# Designing a minibinder for a Vibrio helix-turn-helix regulator

The target is a helix-turn-helix transcriptional regulator from Vibrio, possibly just one domain of it.

Target sequence: MFIKKANVARKLSVSCNSLDNWDDLPKSISSPRLGKSRYYIEEQINNWLLAKINQRPTTKEYSGDVKDEQCIRMSELKAITGLSRSKIYALIADKNFPRQVAIGQRVSVWLKSEIDYWFLSHECLVTNEY

Starting binder: QELEEIEKLAEGFDPQDRYLFKISVEIIEEARKSKSPYVKKKLKLLRKFAKRQIKENKKDKEIVKLYKIVLKLVEEILAQ

Here is the predicted structure of the unmutated complex.
């Protein structure tokens, strides 16, 4: 199965040009029959992403489906949580928020499956005390 | 149709509530297509979450209405 470069970039929440800078990303495919679009082998992208997910320091085992996974960058994460960057990293240090995945040079993302679980569980409501 | 009503209600909410509504719809749609233990676990988590939102937001009629619809749909799927 092939996946368009634009769809890989969307999945990872990065620009298409960012993909060109990552030496360990699977090799893209192009041909005259495919037009101007560049493609990747979807299984290779999914395996690459799964490897990045599993390179995180000690954390709960990844239980999502990498084929369907979507990534979230810090700017969107701040918007949907209402938390500052510093608060997010403090929660990560306390093991009370999903840990980021390093997918490229200075590029960190969060997994939508893990963020959604954090929201729906009691974990996002660490305390109701005033 | 009920999912469309949820989407209309969410348009007036802040970004966090809109995101929570979006993931509620996604889980319901996934649960209509799959009976896997993983999807069922997410649906049960959503049920608990919706009940908590209704209880904690009694004064906000729009939030309560939204999560009552979510809860109804979740309970219909779980009853099958």
């Amino acid at each position: 199965m092939f996946i368009k470069k634009a769809n890989v970039a969307r999945k990872l929440s990065v620009s298409c040009n960012s993909l060109d800078n990552w030496d360990d990303l699977p090799k893209s495919i192009s041909s005259p029959r495919l037009g101007k679009s560049r493609y990747y082998i979807e299984e290779q992208i999914n395996n690459w992403l799964l490897a990045k997910i599993n390179q995180r320091p000690t954390t709960k085992e990844y239980s999502g489906d990498v084929k369907d996974e979507q990534c979230i960058r810090m700017s969107e994460l701040k918007a949907i949580t209402g938390l500052s960057r510093s608060k997010i990293y403090a929660l990560i240090a306390d093991k009370n928020f999903p840990r980021q995945v390093a997918i490229g040079q200075r590029v960190s993302v969060w997994l939508k499956s893990e963020i959604d679980y954090w929201f729906l569980s009691h974990e996002c409501l660490v305390t109701n005390e005033y | 149709q009920e999912l469309e009503e949820i989407e209309k209600l969410a348009e007036g909410f802040d970004p966090q509530d809109r995101y929570l509504f979006k993931i509620s719809v996604e889980i319901i749609e996934e649960a209509r297509k799959s009976k896997s233990p993983y999807v069922k676990k997410k649906l049960k988590l959503l049920r608990k979450f919706a009940k908590r939102q209704i209880k904690e937001n009694k004064k906000d009629k729009e939030i309560v209405k939204l999560y009552k619809i979510v809860l109804k749909l979740v309970e219909e799927i779980l009853a099958q």

All structures and binding effects here are computed predictions; none is measured.

## Step 1

Q: Does binder variant E26->S/K40->Y gain or lose affinity relative to the starting design, our first reference?

A: It is predicted to lose heavily, with no reliable binding arrangement. On helix 2, E26 forms a salt bridge with target K112, despite lying near the like-charged D116; K40, on helix 3, makes no lasting contact. Losing the bridge probably matters, although the substitutions come together.

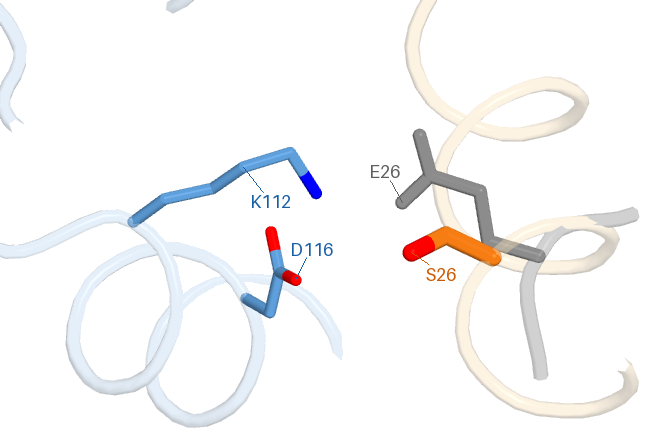
Binder E26->S near target K112 and D116, with the old side chain gray, the new orange and target residues blue. Throughout, dashed lines are the polar contacts of just the one model drawn; the description keeps to bonds found in a majority of the models.

## Step 2

Q: How does L46->W affect the thermodynamic favourability of binding?

A: Predicted favourability plunges, and placement becomes uncertain. L46, on helix 3, only grazes target L120. Tryptophan may crowd the interface or the binder's own core.

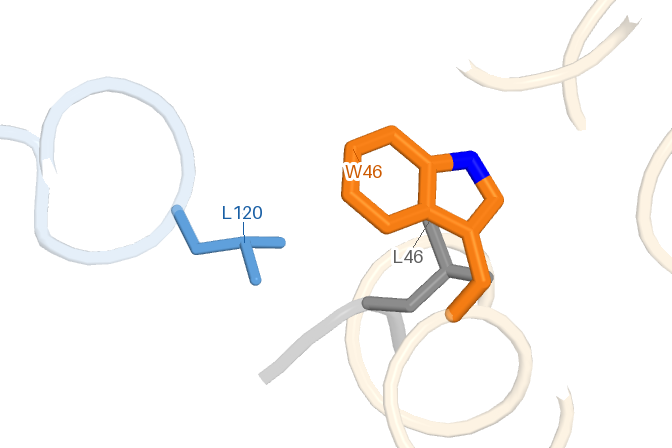
Binder L46->W beside target L120.

## Step 3

Q: With L45->I/E56->D, is binding tightened or loosened?

A: Loosened, in the model. On helix 3, isoleucine keeps leucine's packing against target Y117 and L120, while the shorter aspartate loses a faint touch on target L125. Such small differences leave the decline unexplained.

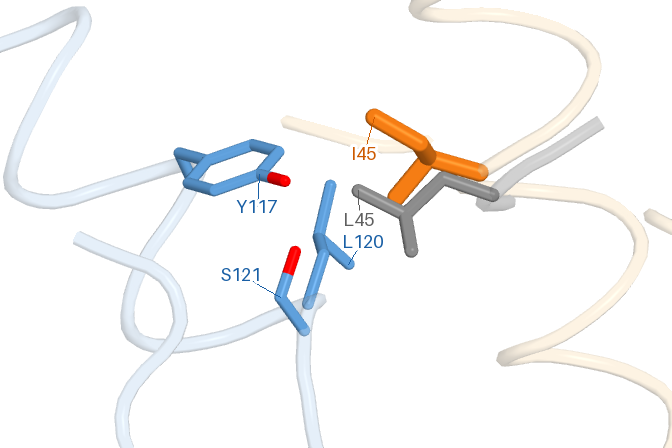
Binder L45->I with target Y117, L120 and S121.

## Step 4

Q: Does I23->L/Y38->F gain or lose affinity?

A: It gains predicted affinity and becomes the reference. Position 23, on helix 2, still rests against target D116 and L120; position 38, on helix 3, stops brushing target S63 and G64. Binder P15 now meets target A79, and binder Q16 trades packing on F119 for hydrogen bonds to the target backbone at I80 and T81. Helix 2 may sit better, but neither substitution alone can take credit.

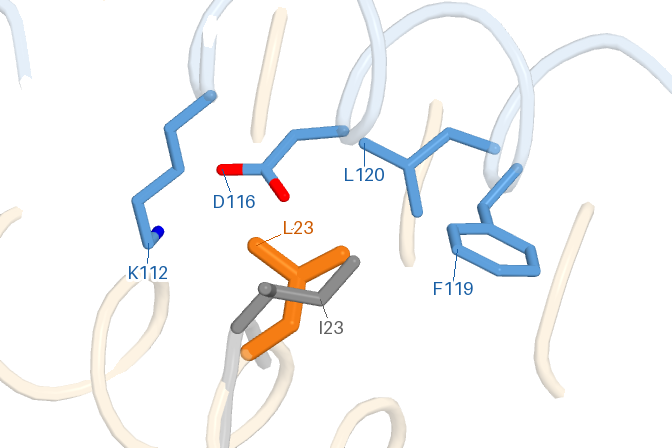
Binder I23->L with target K112, D116, F119 and L120.

## Step 5

Q: What does Y19->F/L23->E do to the favourability of binding?

A: It drops sharply in the prediction, leaving no dependable complex. Y19, on helix 2, lies against target I80 and F119 and hydrogen-bonds to D116. Phenylalanine lacks the necessary hydroxyl, while glutamate at 23 would bring negative charge toward that same aspartate. Either could hurt.

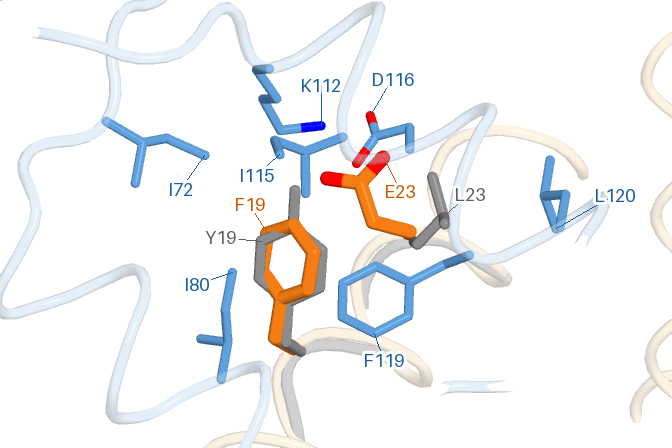
Binder Y19->F/L23->E, overlaid on the earlier pose, with target I80, D116, F119 and neighbours.

## Step 6

Q: Does F49->H tighten or loosen binding?

A: It loosens it, by the model's account. F49, on helix 3, covers target F119 and L120. Histidine keeps L120 and hydrogen-bonds to its backbone, but leaves F119. Binder Q16 returns to F119 and releases I80, and binder P15 leaves A79. A polar bond seems poor compensation for hydrophobic packing.

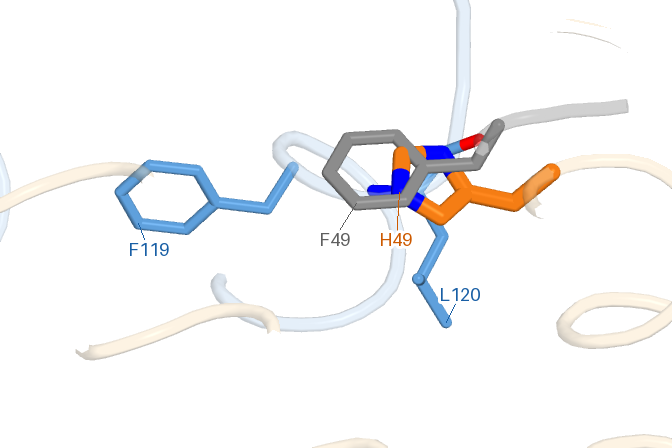
Binder F49->H with target F119 and L120.

## Step 7

Q: Is affinity gained or lost with E26->Y?

A: Much is lost, the prediction says, and no convincing pose emerges. Like serine earlier, tyrosine cannot form the salt bridge with target K112. With position 26 now changed alone, the case for its negative charge strengthens.

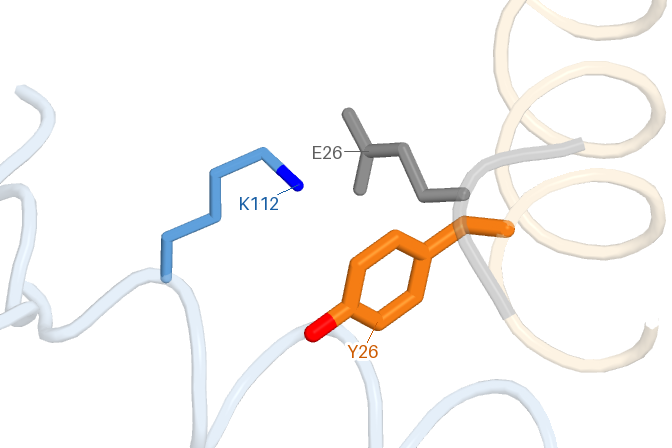
Binder E26->Y beside target K112.

## Step 8

Q: How does the favourability of binding respond to L23->K/E56->K?

A: Computed favourability falls steeply, and docking becomes unreliable. E56 merely skims target N128, making position 23 the likelier cause. Lysine might pair with target D116, but would also bring charge against hydrophobic L120 and near positive K112.

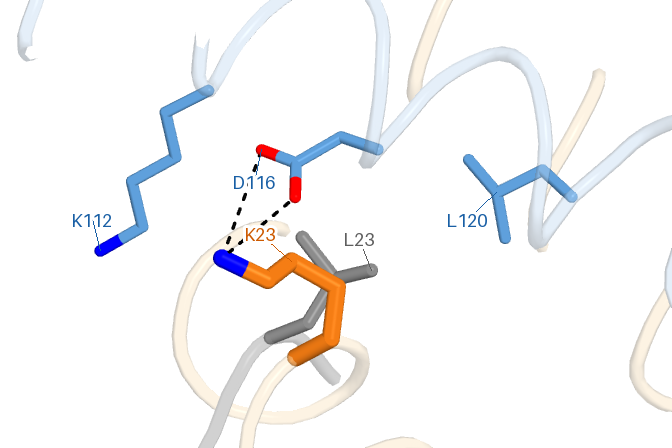
Binder L23->K with target K112, D116 and L120.

## Step 9

Q: With Y19->T/L20->D, is binding tighter or looser?

A: Far looser, as modelled, with no trustworthy placement. Both original helix 2 residues lean on target F119. Threonine probably cannot reach Y19's partners, and aspartate offers a charge to a hydrophobic ring.

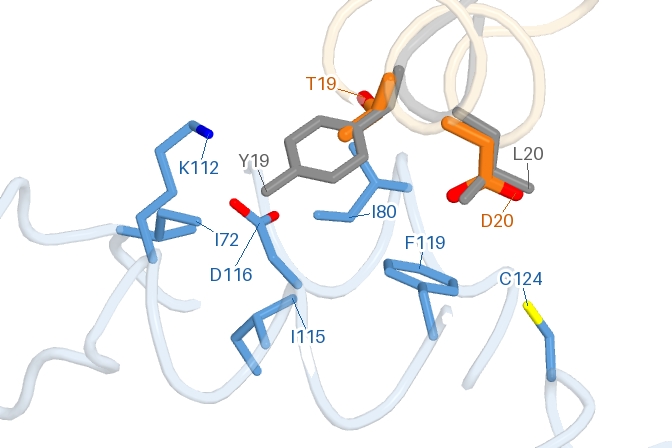
Binder Y19->T/L20->D, overlaid on the earlier pose, with target I80, D116, F119 and neighbours.

## Step 10

Q: Does I27->W gain or lose affinity against the reference?

A: It is expected to lose a great deal, and its position on the target is unresolved. I27, on helix 2, lightly touches target L120. As at position 46, tryptophan may be too bulky.

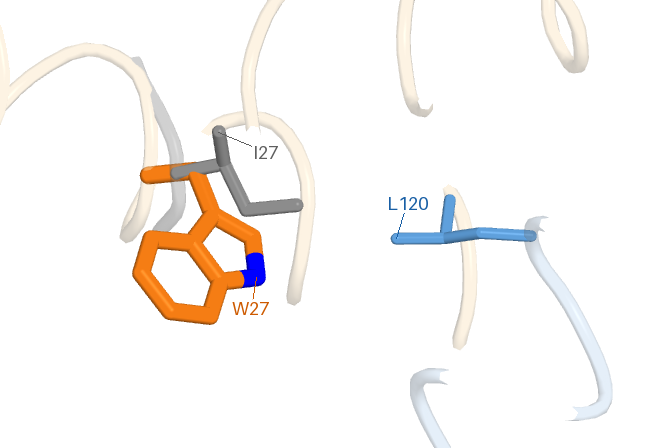
Binder I27->W, overlaid on the earlier pose, beside target L120.

## Step 11

Q: How is the favourability of binding affected by L23->F/F49->V?

A: It goes far down in the calculation, with no credible complex. Both binder positions press on target L120. A rigid ring may fit poorly at 23, while valine may leave a gap at 49.

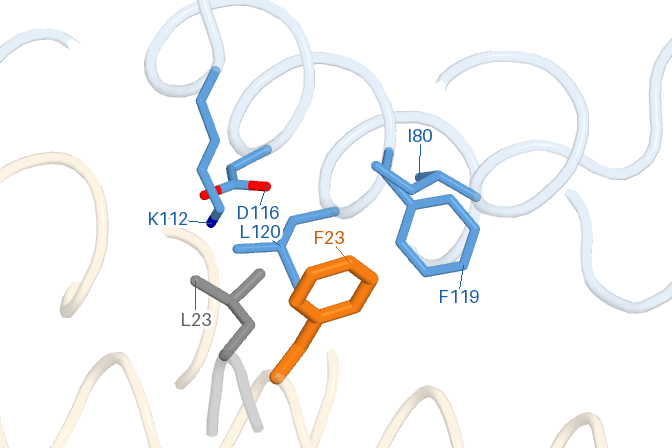
Binder L23->F with target I80, K112, D116, F119 and L120.

## Step 12

Q: Is binding tightened or loosened by F49->Y?

A: Loosened, according to the model. Firm packing on target F119 and L120 fades to a graze, although binder Y19 gains a hydrogen bond to the backbone of target D116. As with histidine, a more polar ring seems ill suited here.

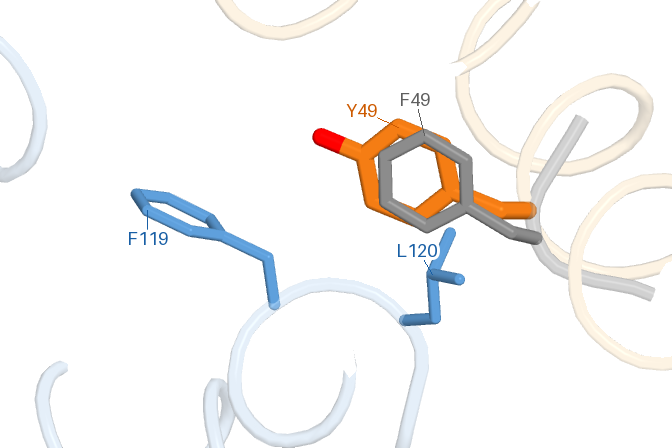
Binder F49->Y with target F119 and L120.

## Step 13

Q: Does L23->R/F49->M gain affinity or lose it?

A: The predicted loss is large, and the pose is uncertain. Arginine brings charge toward target L120, while methionine removes the ring covering target F119. Every charged residue tried at 23 accompanies a large decline, though always alongside another substitution.

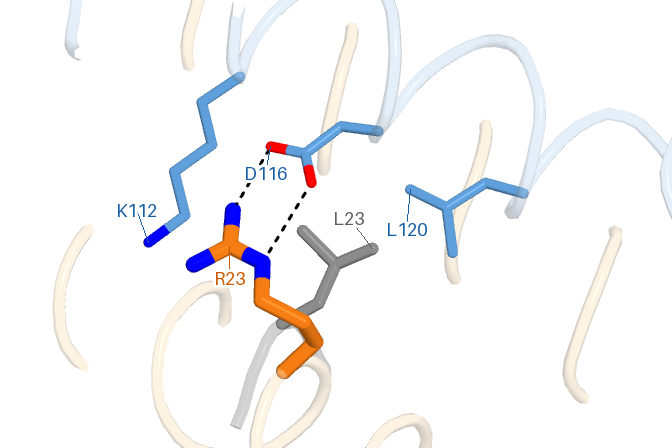
Binder L23->R with target K112, D116 and L120.

## Step 14

Q: What happens to the favourability of binding with L45->Y/E56->K?

A: It goes down in the prediction. Position 45 shifts from target Y117 to L120, and position 56 loses its slight touch on target N128. Leucine may fit Y117 better, but the lysine could also contribute.

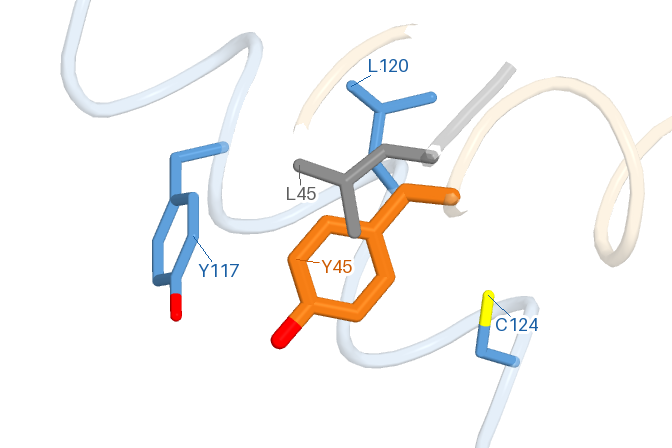
Binder L45->Y with target Y117, L120 and C124.

## Step 15

Q: With L46->A, does binding tighten or loosen?

A: Modelled binding loosens greatly. Alanine still grazes target L120, but the binder shifts: its F38 and K41 meet target Y117, and its L45 reaches C124. Since tryptophan also fares badly, leucine's size may be what holds helix 3 in position.

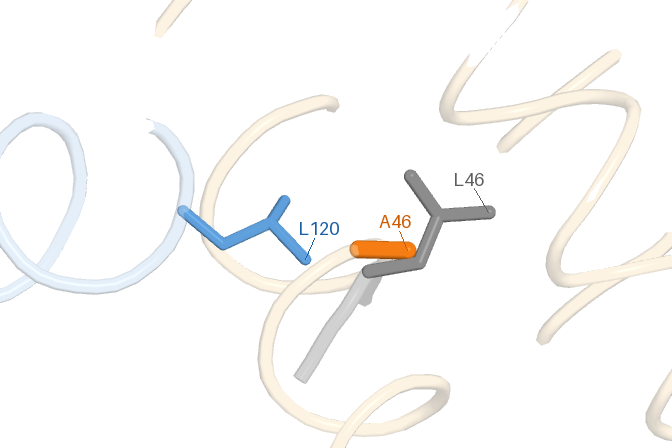
Binder L46->A beside target L120.

## Step 16

Q: Is affinity gained or lost with Q16->E/F49->V?

A: Predicted affinity falls a long way, and the binder moves. On helix 2, glutamate lacks glutamine's amide donor and loses the hydrogen bonds to the target backbone at I80 and T81. Valine leaves target F119 and L120 for E123 and C124. Either loss could unseat the binder.

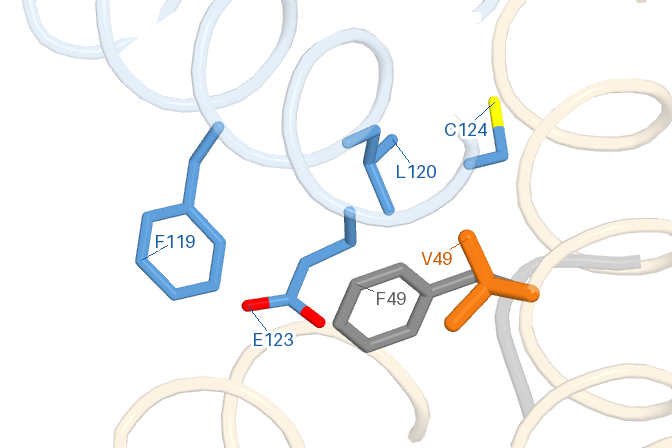
Binder F49->V with target F119, L120, E123 and C124.

## Step 17

Q: How does L23->M affect the favourability of binding?

A: It goes up in the prediction, making this the reference. Methionine keeps contact with target D116 and L120, while binder Y19 now reaches target I72 and binder L46 settles against L120. A flexible, uncharged, unbranched chain may let its neighbours pack more closely.

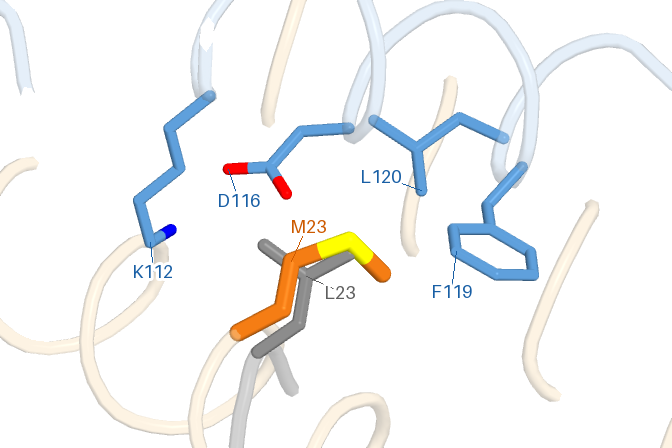
Binder L23->M with target K112, D116, F119 and L120.

## Step 18

Q: Does L45->I/E56->Q tighten or loosen binding?

A: It loosens computed binding. Glutamine turns a faint contact into a hydrogen bond with the backbone of target E123, but position 45 loses target Y117 and binder L46 loses its packing on L120. Isoleucine's branching near the backbone may disturb helix 3, consistent with step 3, although neither step isolates it.

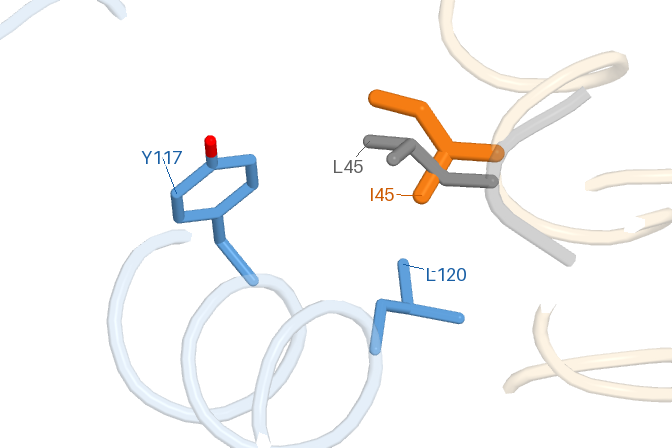
Binder L45->I with target Y117 and L120.

## Step 19

Q: Does I27->Y/R52->E gain or lose affinity?

A: It loses substantially, as predicted. Tyrosine keeps position 27 against target L120, but binder L46 loses its packing there. On helix 3, R52 hydrogen-bonds to the target backbone at L120 and H122; glutamate only rests against H122. Those lost bonds, repulsion from target E123 or tyrosine's bulk could each contribute.

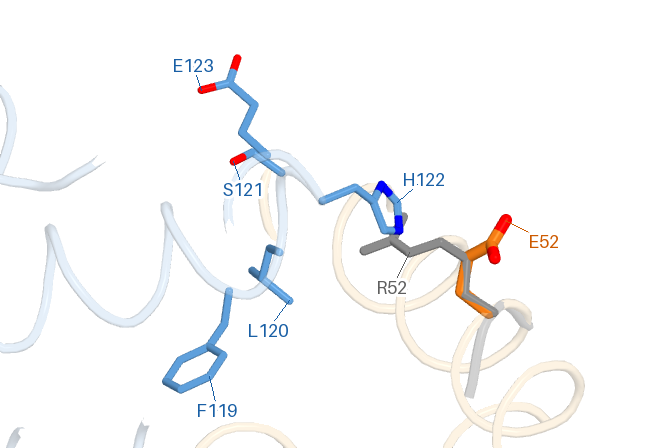
Binder R52->E with target F119, L120, S121, H122 and E123.

## What this target wants

The best design comes from step 17 and carries I23->M/Y38->F relative to the start. Its predicted binding is far better, and its interface is modelled with confidence.

Final binder: QELEEIEKLAEGFDPQDRYLFKMSVEIIEEARKSKSPFVKKKLKLLRKFAKRQIKENKKDKEIVKLYKIVLKLVEEILAQ

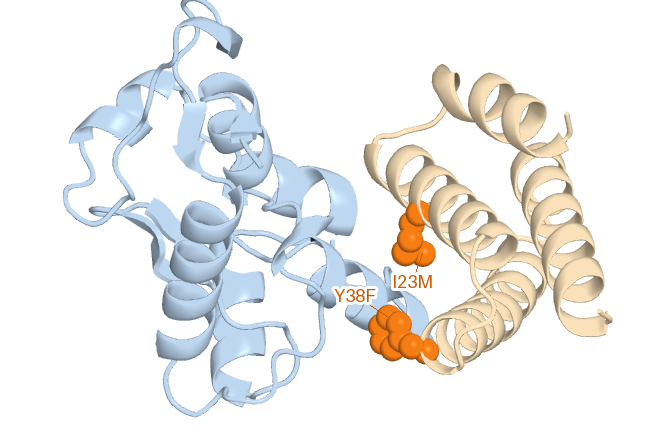
The final complex, with the target pale blue, the binder pale orange and side chains differing from the start as orange spheres.

The predictions favor hydrophobic cover for target F119 and L120, supplied by binder helices 2 and 3. That means methionine at 23, phenylalanine at 49, isoleucine at 27 and leucines at 20, 45 and 46, with L45 also meeting target Y117. Binder Y19 spans target I72, I80, K112, I115 and F119 while hydrogen-bonding to D116, and binder P15 rests on A79.

Around this patch, they favor specific polar partners: binder E26 for target K112, and the hydrogen-bond donors Q16 and R52 for the target backbone at I80 and at L120 and H122, respectively.

They argue against charge at 20 or 23, large rings at 23, 27 or 46, polar rings at 49, shrinking 19, 46 or 49, and removing the acid at 26. Evidence is firmest for 23's methionine and for positions 26, 27, 46 and 49, where substitutions are made singly.